# A minibinder against a TetR family regulator

The binder covers a largely helical surface of a TetR family transcriptional regulator from Microbacteriaceae. At one end lie a tyrosine and an arginine. A proline and a glutamate occupy the middle, and beyond them alanines and an isoleucine form a nonpolar patch edged by charged residues.

Target sequence: MTAEQRRPYDSSRRREDAAGTRAAILDAALELFSTKGYATVTVAEIAAHAGVSLRTVYSSAGGKPELLAAVIARAESSSGGEEVIDRVKELNNPSAVLAALAKGTREGNERSQAIFELARSTASMPEALEIRASLIRRYAELLDVAAGHLMDIDALIPSMTSREAGEILWFCFGVDAWTTTTRDLRKSWAEAERWLLRRAQSMLLR

Starting binder, 75 residues: SKKKEKSKLYEKFYKKYKKKLKDAGLEKFPFPVTPDEPDYINLLDLIDDEDELEDFFASSYRRLLALFSSFFSSS

Predicted structure:
Amino acid sequence: MTAEQRRPYDSSRRREDAAGTRAAILDAALELFSTKGYATVTVAEIAAHAGVSLRTVYSSAGGKPELLAAVIARAESSSGGEEVIDRVKELNNPSAVLAALAKGTREGNERSQAIFELARSTASMPEALEIRASLIRRYAELLDVAAGHLMDIDALIPSMTSREAGEILWFCFGVDAWTTTTRDLRKSWAEAERWLLRRAQSMLLR
Amino acid sequence: SKKKEKSKLYEKFYKKYKKKLKDAGLEKFPFPVTPDEPDYINLLDLIDDEDELEDFFASSYRRLLALFSSFFSSS
Repeated sequence: MTAEQRRPYDSSRRREDAAGTRAAILDAALELFSTKGYATVTVAEIAAHAGVSLRTVYSSAGGKPELLAAVIARAESSSGGEEVIDRVKELNNPSAVLAALAKGTREGNERSQAIFELARSTASMPEALEIRASLIRRYAELLDVAAGHLMDIDALIPSMTSREAGEILWFCFGVDAWTTTTRDLRKSWAEAERWLLRRAQSMLLR
Repeated sequence: SKKKEKSKLYEKFYKKYKKKLKDAGLEKFPFPVTPDEPDYINLLDLIDDEDELEDFFASSYRRLLALFSSFFSSS
């Protein structure tokens, strides 16, 4: 036994090692799912890429459907959406509200490109349907809160309902809007942010 | 054979836990490995006995409930 090669016993180091192991597994899963395609990747390949045993992957994170769900869930919890809405609700200038939305949704989408692409490419798979639906529902809920705030500060053009405003916010700042402007129209993220903001201002504000 | 016996035990627990997923509203979520996937043989080789196999399914089930609870608990 080579006990002399082990680090000093420390429970905080072991918790950090376990969290690091899980993070390495999820990073490997994201990379392989994104580069090889979800359907063709095996858990054994993920284990090899992460540098852990197959048993460790199953015990720490689960099988392939659980790994997909966990990778997507991790991205959602780090999206920053709640911080964006907290900022929006503090603002009473309509243009500042939309600017904060444009900036916040840009940052979330720019940071999470690989995850959103993975979620889109697996949209027809049962293991992705519920998670993707939940992501869409949460994103839509955040934009609906912003639409309600714009209504509350009397920012919207006459006769526009909060529901209609929320739909326009989804059109301008949803995942597809960022994909279209940056990938298809080939705008930089900064150019896309300004372009989408101008569209939203034109469609929504008095 | 021993492989055939493990495969039958796998099907037993797969059916049991698919029902539990259905009762929890998650019946469309594929359980971690289906028999027609490349990972199936490796998973069977990894599991030693019936109790370990059931623990694998039970752990997967609990992990899924926790995961989906976090998605729906943020209202």

None of these binders has been made or tested, so all structures and binding effects are predictions.

The binder starts with F29 and P30 on a loop beside target P65 and E127. Its second helix lays L43 and L46 against target Y58, and its third runs from target R55 past E66 to I131. Each design mutates the template, meaning the best binder so far. Residues belong to the binder unless marked as the target's.

## Around target Y58 and the nonpolar patch

Design 1 introduces V33I/N42D/L43F, and predicted binding is improved. In the loop, V33 only grazes target Y58, whereas the larger isoleucine rests against it. F43 keeps the leucine's contact with that tyrosine, now with an aromatic ring. D42, like the asparagine, hardly reaches target A44 and L54. Elsewhere, D48 gains a salt bridge to target R55, and R63 settles against target E66, though near the like charge of target R22. Better enclosure of the tyrosine is a plausible reason, but no mutation is isolated. This becomes the template.

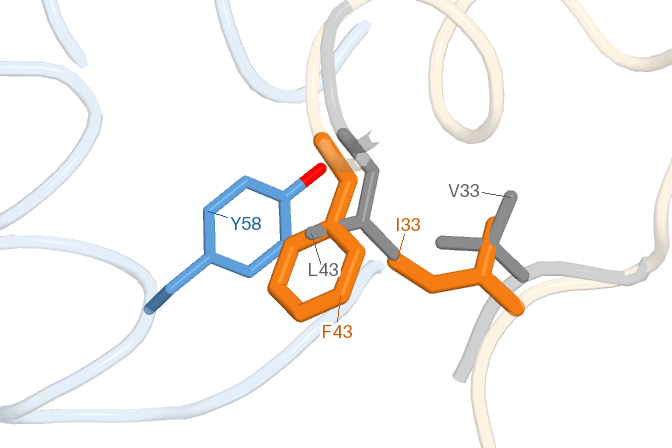
V33I and L43F beside target Y58, with old side chains in gray, new ones in orange and the target in blue. Each close-up shows one of several predicted models, with close polar atoms joined by dashes; some don't hold up in repeat predictions, and the text doesn't count them.

With F43E/L67V/F68N, design 2 has much weaker predicted binding. In the template, F43 covers target Y58, L67 meets target A69, A73 and I131, and F68 meets target E130 and I131. The variant cannot be placed reliably. Charged, smaller and polar replacements probably strip nonpolar contact from both ends of the interface.

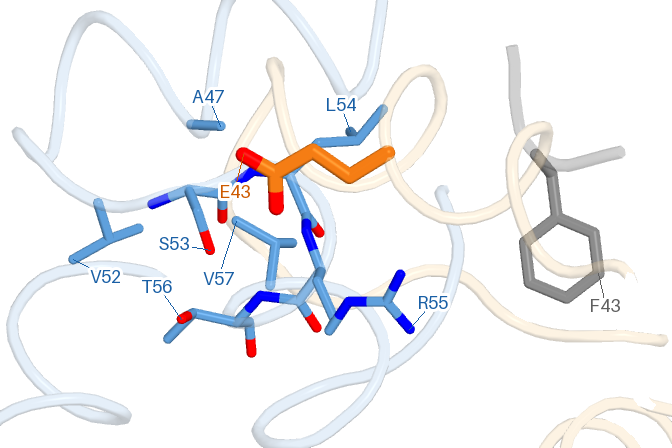
F43E, overlaid on the template's pose, with target residues including L54, R55 and V57.

Design 3 carries F29R/L67S, and predicted binding is greatly reduced. The template's F29 lies across target P65, E66, A69 and E127, sharing the alanine with L67. No dependable complex emerges. Arginine could in principle pair with the glutamates, but neither it nor serine is likely to replace the lost hydrophobic surface.

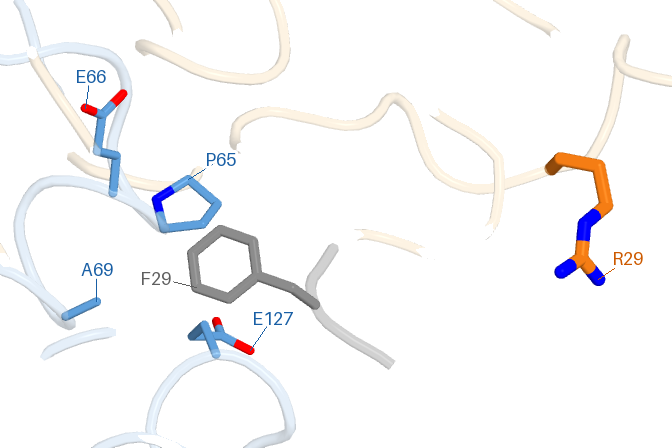
F29R, overlaid on the template's pose, with target P65, E66, A69 and E127.

P30E/E52R/F71A makes predicted binding far weaker in design 4. Its placement is uncertain, so only the old contacts offer clues. P30E puts an acid where proline meets target E127, and E52R turns the salt-bridge partner of target R55 into a like charge. F71A removes a ring spanning target A73, E76, I131 and S134. Any of these could be costly.

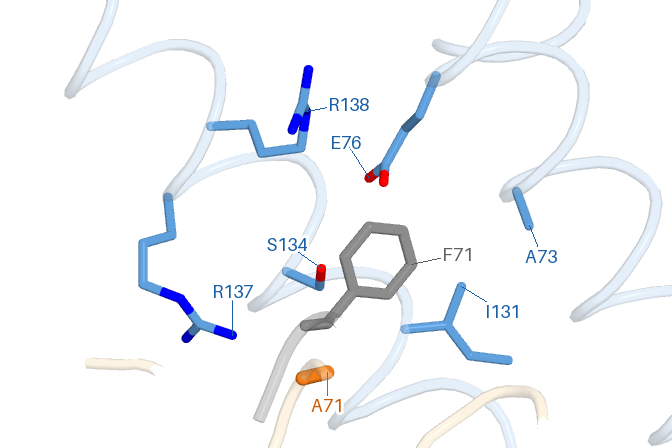
F71A with target residues including A73, E76, I131 and S134.

## The middle of the site and its rim

Design 5, R63N/F72N, shows sharply reduced predicted binding. From the third helix, R63 forms a salt bridge with target E66, lies against target A61 and hydrogen-bonds to the backbone of target S59. The short, neutral asparagine holds no lasting contact. Position 72 is marginal before and after, which makes the lost arginine the likelier cause.

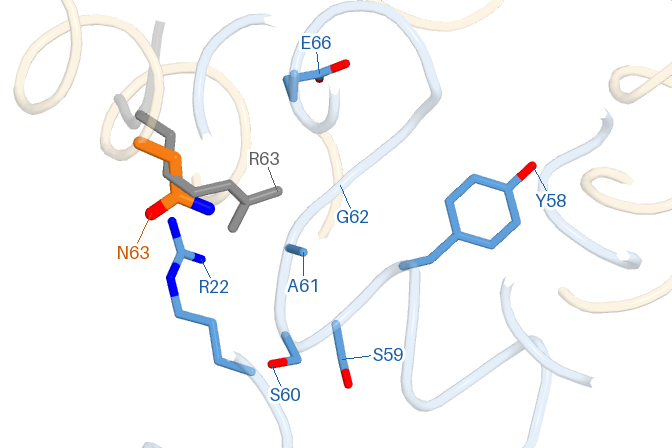
R63N with target residues including R22, S59, A61 and E66.

In design 6, F56Y/S60Y/R63Q leaves predicted binding much weaker. The template has F56 against target Y58 and S60 hydrogen-bonded to target E66, while the variant finds no convincing position. A tyrosine may be too bulky for the serine's place, and glutamine lacks the charge for R63's salt bridge.

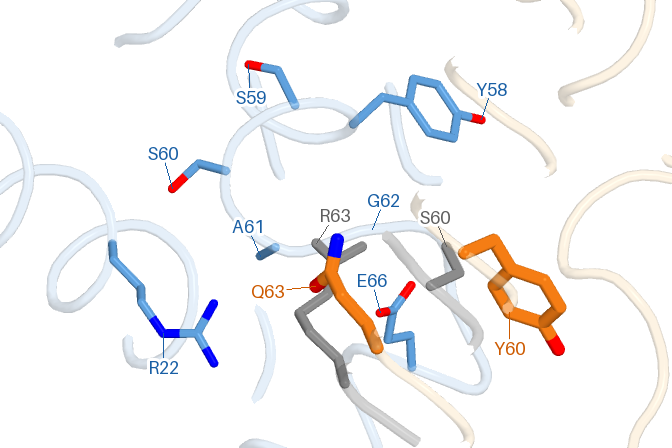
R63Q and S60Y with target residues including Y58, S59, A61 and E66.

Design 7 combines P30R/F72L, and predicted binding is reduced. Arginine trades the proline's fit against target P65, P126 and E127 for a salt bridge to that glutamate, while L72 stays peripheral. K28 gains a salt bridge to target E130 and S74 a hydrogen bond to target R138. However, F29 leaves target P65 and A69 for target E130, and R63 sits less snugly against target E66. The new polar links apparently do not repay the lost packing.

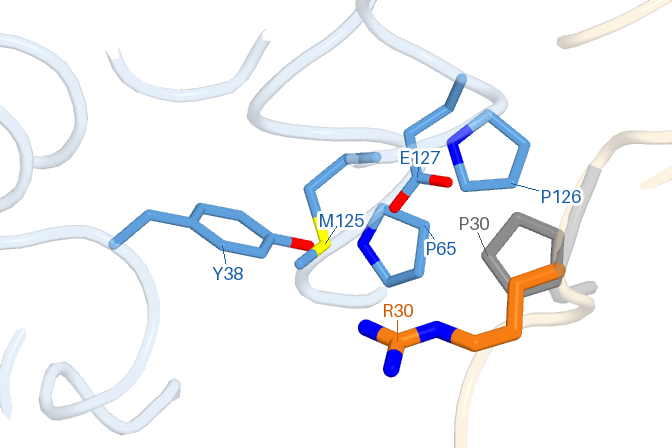
P30R with target residues including P65, P126 and E127.

For I33N/R63F/F72Y, design 8, predicted binding is far weaker. N33 stays against target Y58 and adds a hydrogen bond to it, and Y72 hydrogen-bonds to target E130 and S134. Yet F63 retains only the contact with target A61, and F68 loses target E130. Exposed hydrogen bonds compete with water, so they may be poor compensation for the arginine's network.

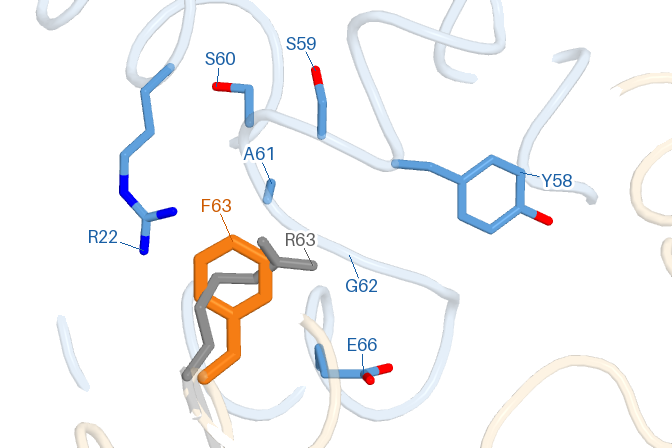
R63F with target residues including S59, A61 and E66.

## Target R55 and the binder's loop

Design 9 brings E52L/L64A, with a large reduction in predicted binding. L52 cannot form a salt bridge and only skims target R55, while A64 loses the leucine's contact with target E66. The loop also loosens, F29 parting from target A69 and P30 from target P126. Both lost charge and lost bulk may matter.

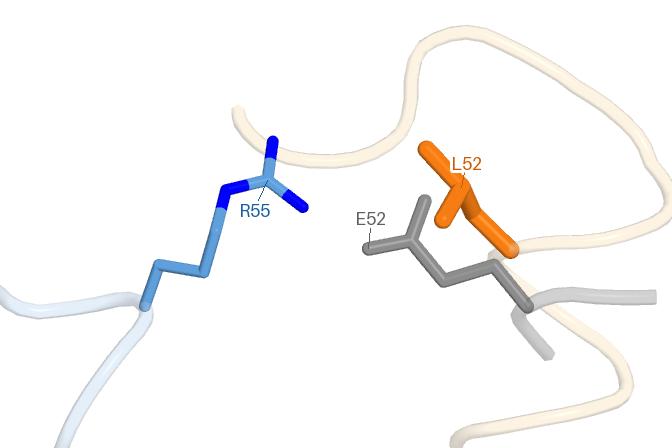
E52L beside target R55.

Predicted binding for P30K/E52K, design 10, is much weaker. K30 only brushes target P65 and E127, where the proline fits closely. K52 gives up the salt bridge to target R55, as expected of a positive side chain, and L67 loses target A73. A new hydrogen bond from S74 to target R138 evidently does not make up the difference.

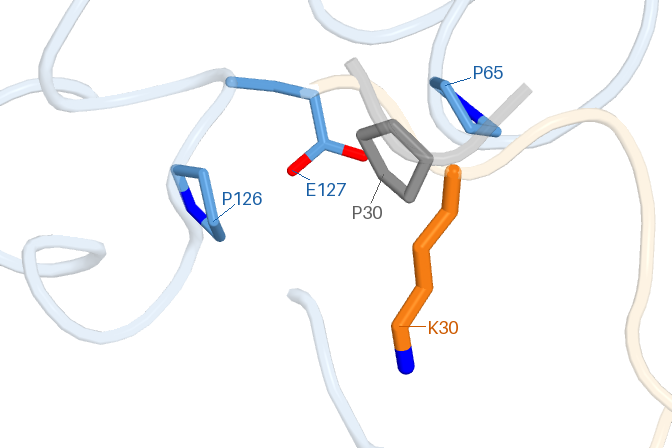
P30K with target P65, P126 and E127.

Design 11 makes P38S/E52D, and predicted binding is stronger. Aspartate keeps the salt bridge to target R55 with a side chain one carbon shorter, and F56 now also leans on that arginine. S38 lightly touches target T42, where the proline has no stable contact. The shorter acid may position the arginine better, though the serine could contribute too. Both mutations join the template.

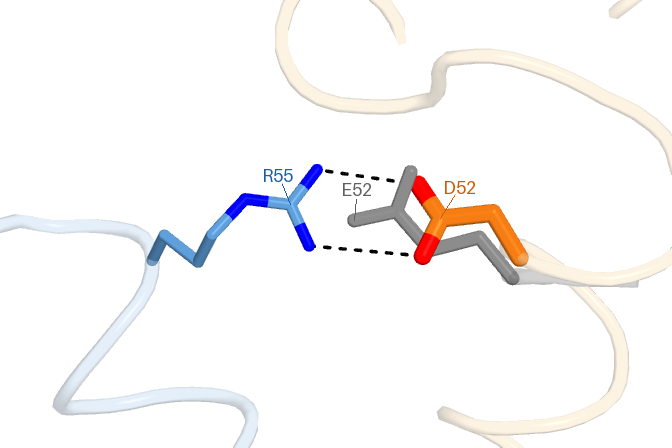
E52D beside target R55.

With F29I/F43L/L67K, design 12 has greatly reduced predicted binding relative to this new template. No trustworthy arrangement is found. F29I removes the ring lying on target P65, A69 and E127, and F43L restores the starting leucine beside target Y58. L67K brings a charge to target A69, A73 and I131, a nonpolar patch where burying it should be expensive.

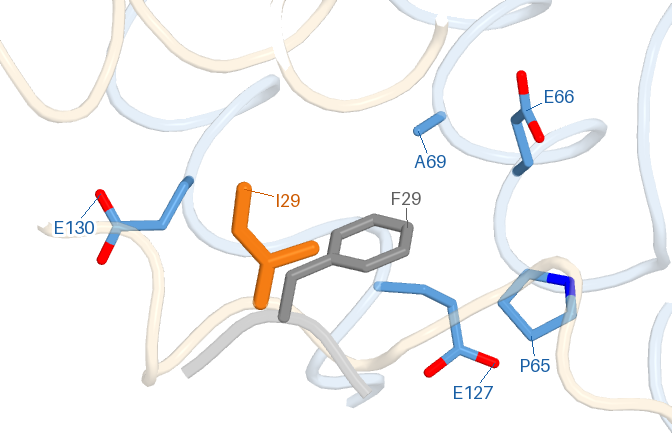
F29I, overlaid on the template's pose, with target residues including P65, A69 and E127.

D48W/D52Y/L64N gives design 13 far weaker predicted binding. Two acids near target R55 become bulky aromatics: D52, its salt-bridge partner, and D48, now only a slight contact. The leucine against target E66 also turns polar. The complex is too uncertain to read, but leaving the arginine without either acid is a plausible cost.

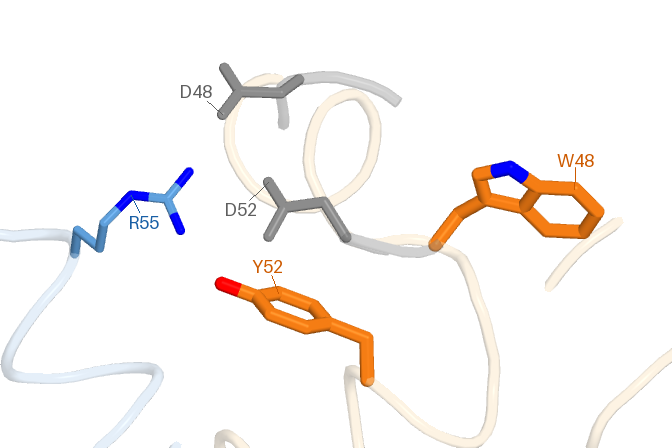
D52Y and D48W, overlaid on the template's pose, with target R55.

## The binder's second helix and its surroundings

Design 14 pairs L46K/R63N, and predicted binding is sharply reduced. L46 normally nestles among target L54, R55 and Y58, so lysine would bring a positive charge beside an arginine. R63N again removes a salt bridge to target E66. With no reliable placement for the variant, both explanations remain inferences.

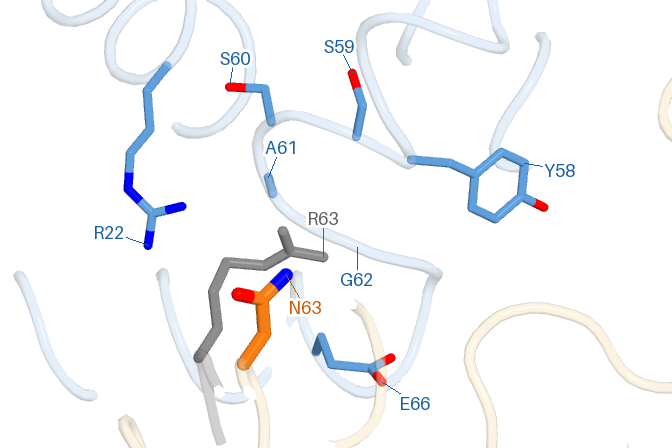
R63N with target residues including Y58, S59, A61 and E66.

In design 15, L46Y/F68M/S74W, predicted binding is much weaker. Y46 keeps the backbone hydrogen bond to target R55 and still meets target Y58, but loses target L54. M68 holds target I131 without E130, and W74 forfeits the serine's hydrogen bond to target R138. F56 also slips from target R55 and S59, suggesting that the larger residue at 46 may disturb its neighbours.

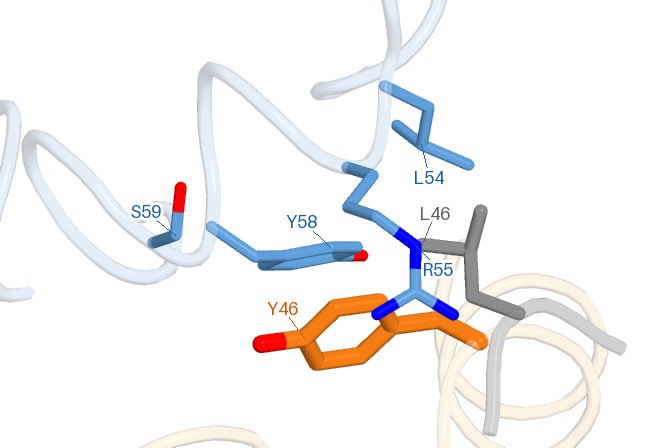
L46Y with target L54, R55, Y58 and S59.

F29W/D42Y greatly reduces predicted binding in design 16. Y42 reaches target L54 more fully than the aspartate does. Tryptophan, however, loses the phenylalanine's contact with target P65 and scarcely meets target A69 and E127, while L64 comes away from target E66. The larger ring seems to fit this site poorly.

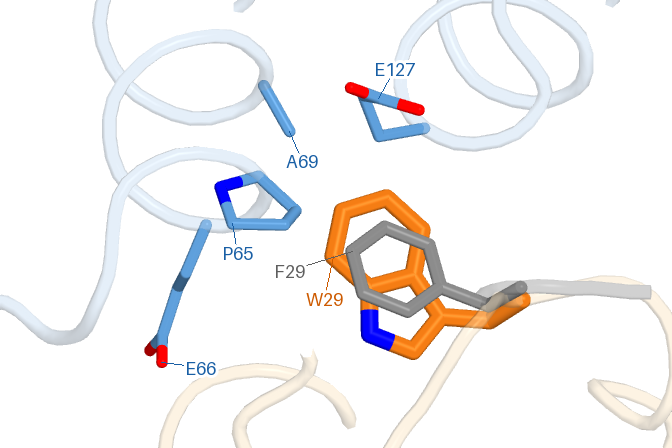
F29W with target P65, E66, A69 and E127.

Design 17 carries D39S/L46A, and its predicted binding is far weaker. D39 sits against target T42 and V43 and hydrogen-bonds to the valine's backbone, whereas serine merely grazes target Y58. A46 retains the backbone hydrogen bond to target R55 but none of the leucine's packing, and F56 loses that arginine too. Shortening both side chains probably loosens the second helix's hold.

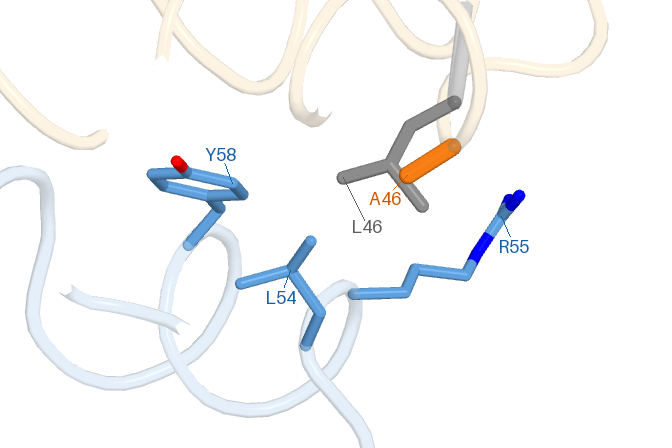
L46A with target L54, R55 and Y58.

## The interface as a whole

The best binder is design 11, which carries V33I/P38S/N42D/L43F/E52D. Its predicted binding is far stronger than the starting binder's, and its modelled interface is well defined.

Final sequence: SKKKEKSKLYEKFYKKYKKKLKDAGLEKFPFPITPDESDYIDFLDLIDDEDDLEDFFASSYRRLLALFSSFFSSS

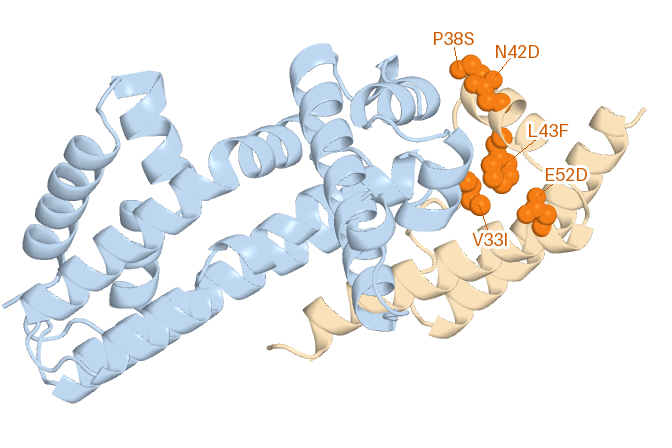
The final complex, with the target in pale blue, the binder in pale orange and side chains that differ from the start as orange spheres.

Because mutations always come in groups here, preferences at single positions are inferred. Around target Y58, the predictions favor a hydrophobic collar of I33, F43, L46 and F56. Across target P65, A69, A73 and I131, they favor F29 and P30 in the loop and L67, F68 and F71 on the third helix.

The favored polar residues have specific partners: D39 for the backbone of target V43, an acid at 52 (aspartate in the best design) for target R55, and S60 and R63 for target E66, with L64 alongside. The predictions argue against positive charge facing target R55, replacing R63, shrinking the hydrophobic contacts or making them polar, and larger rings at 29 or 46. They favor keeping this packing and charge pairing intact over trading it for polar bonds at the rim.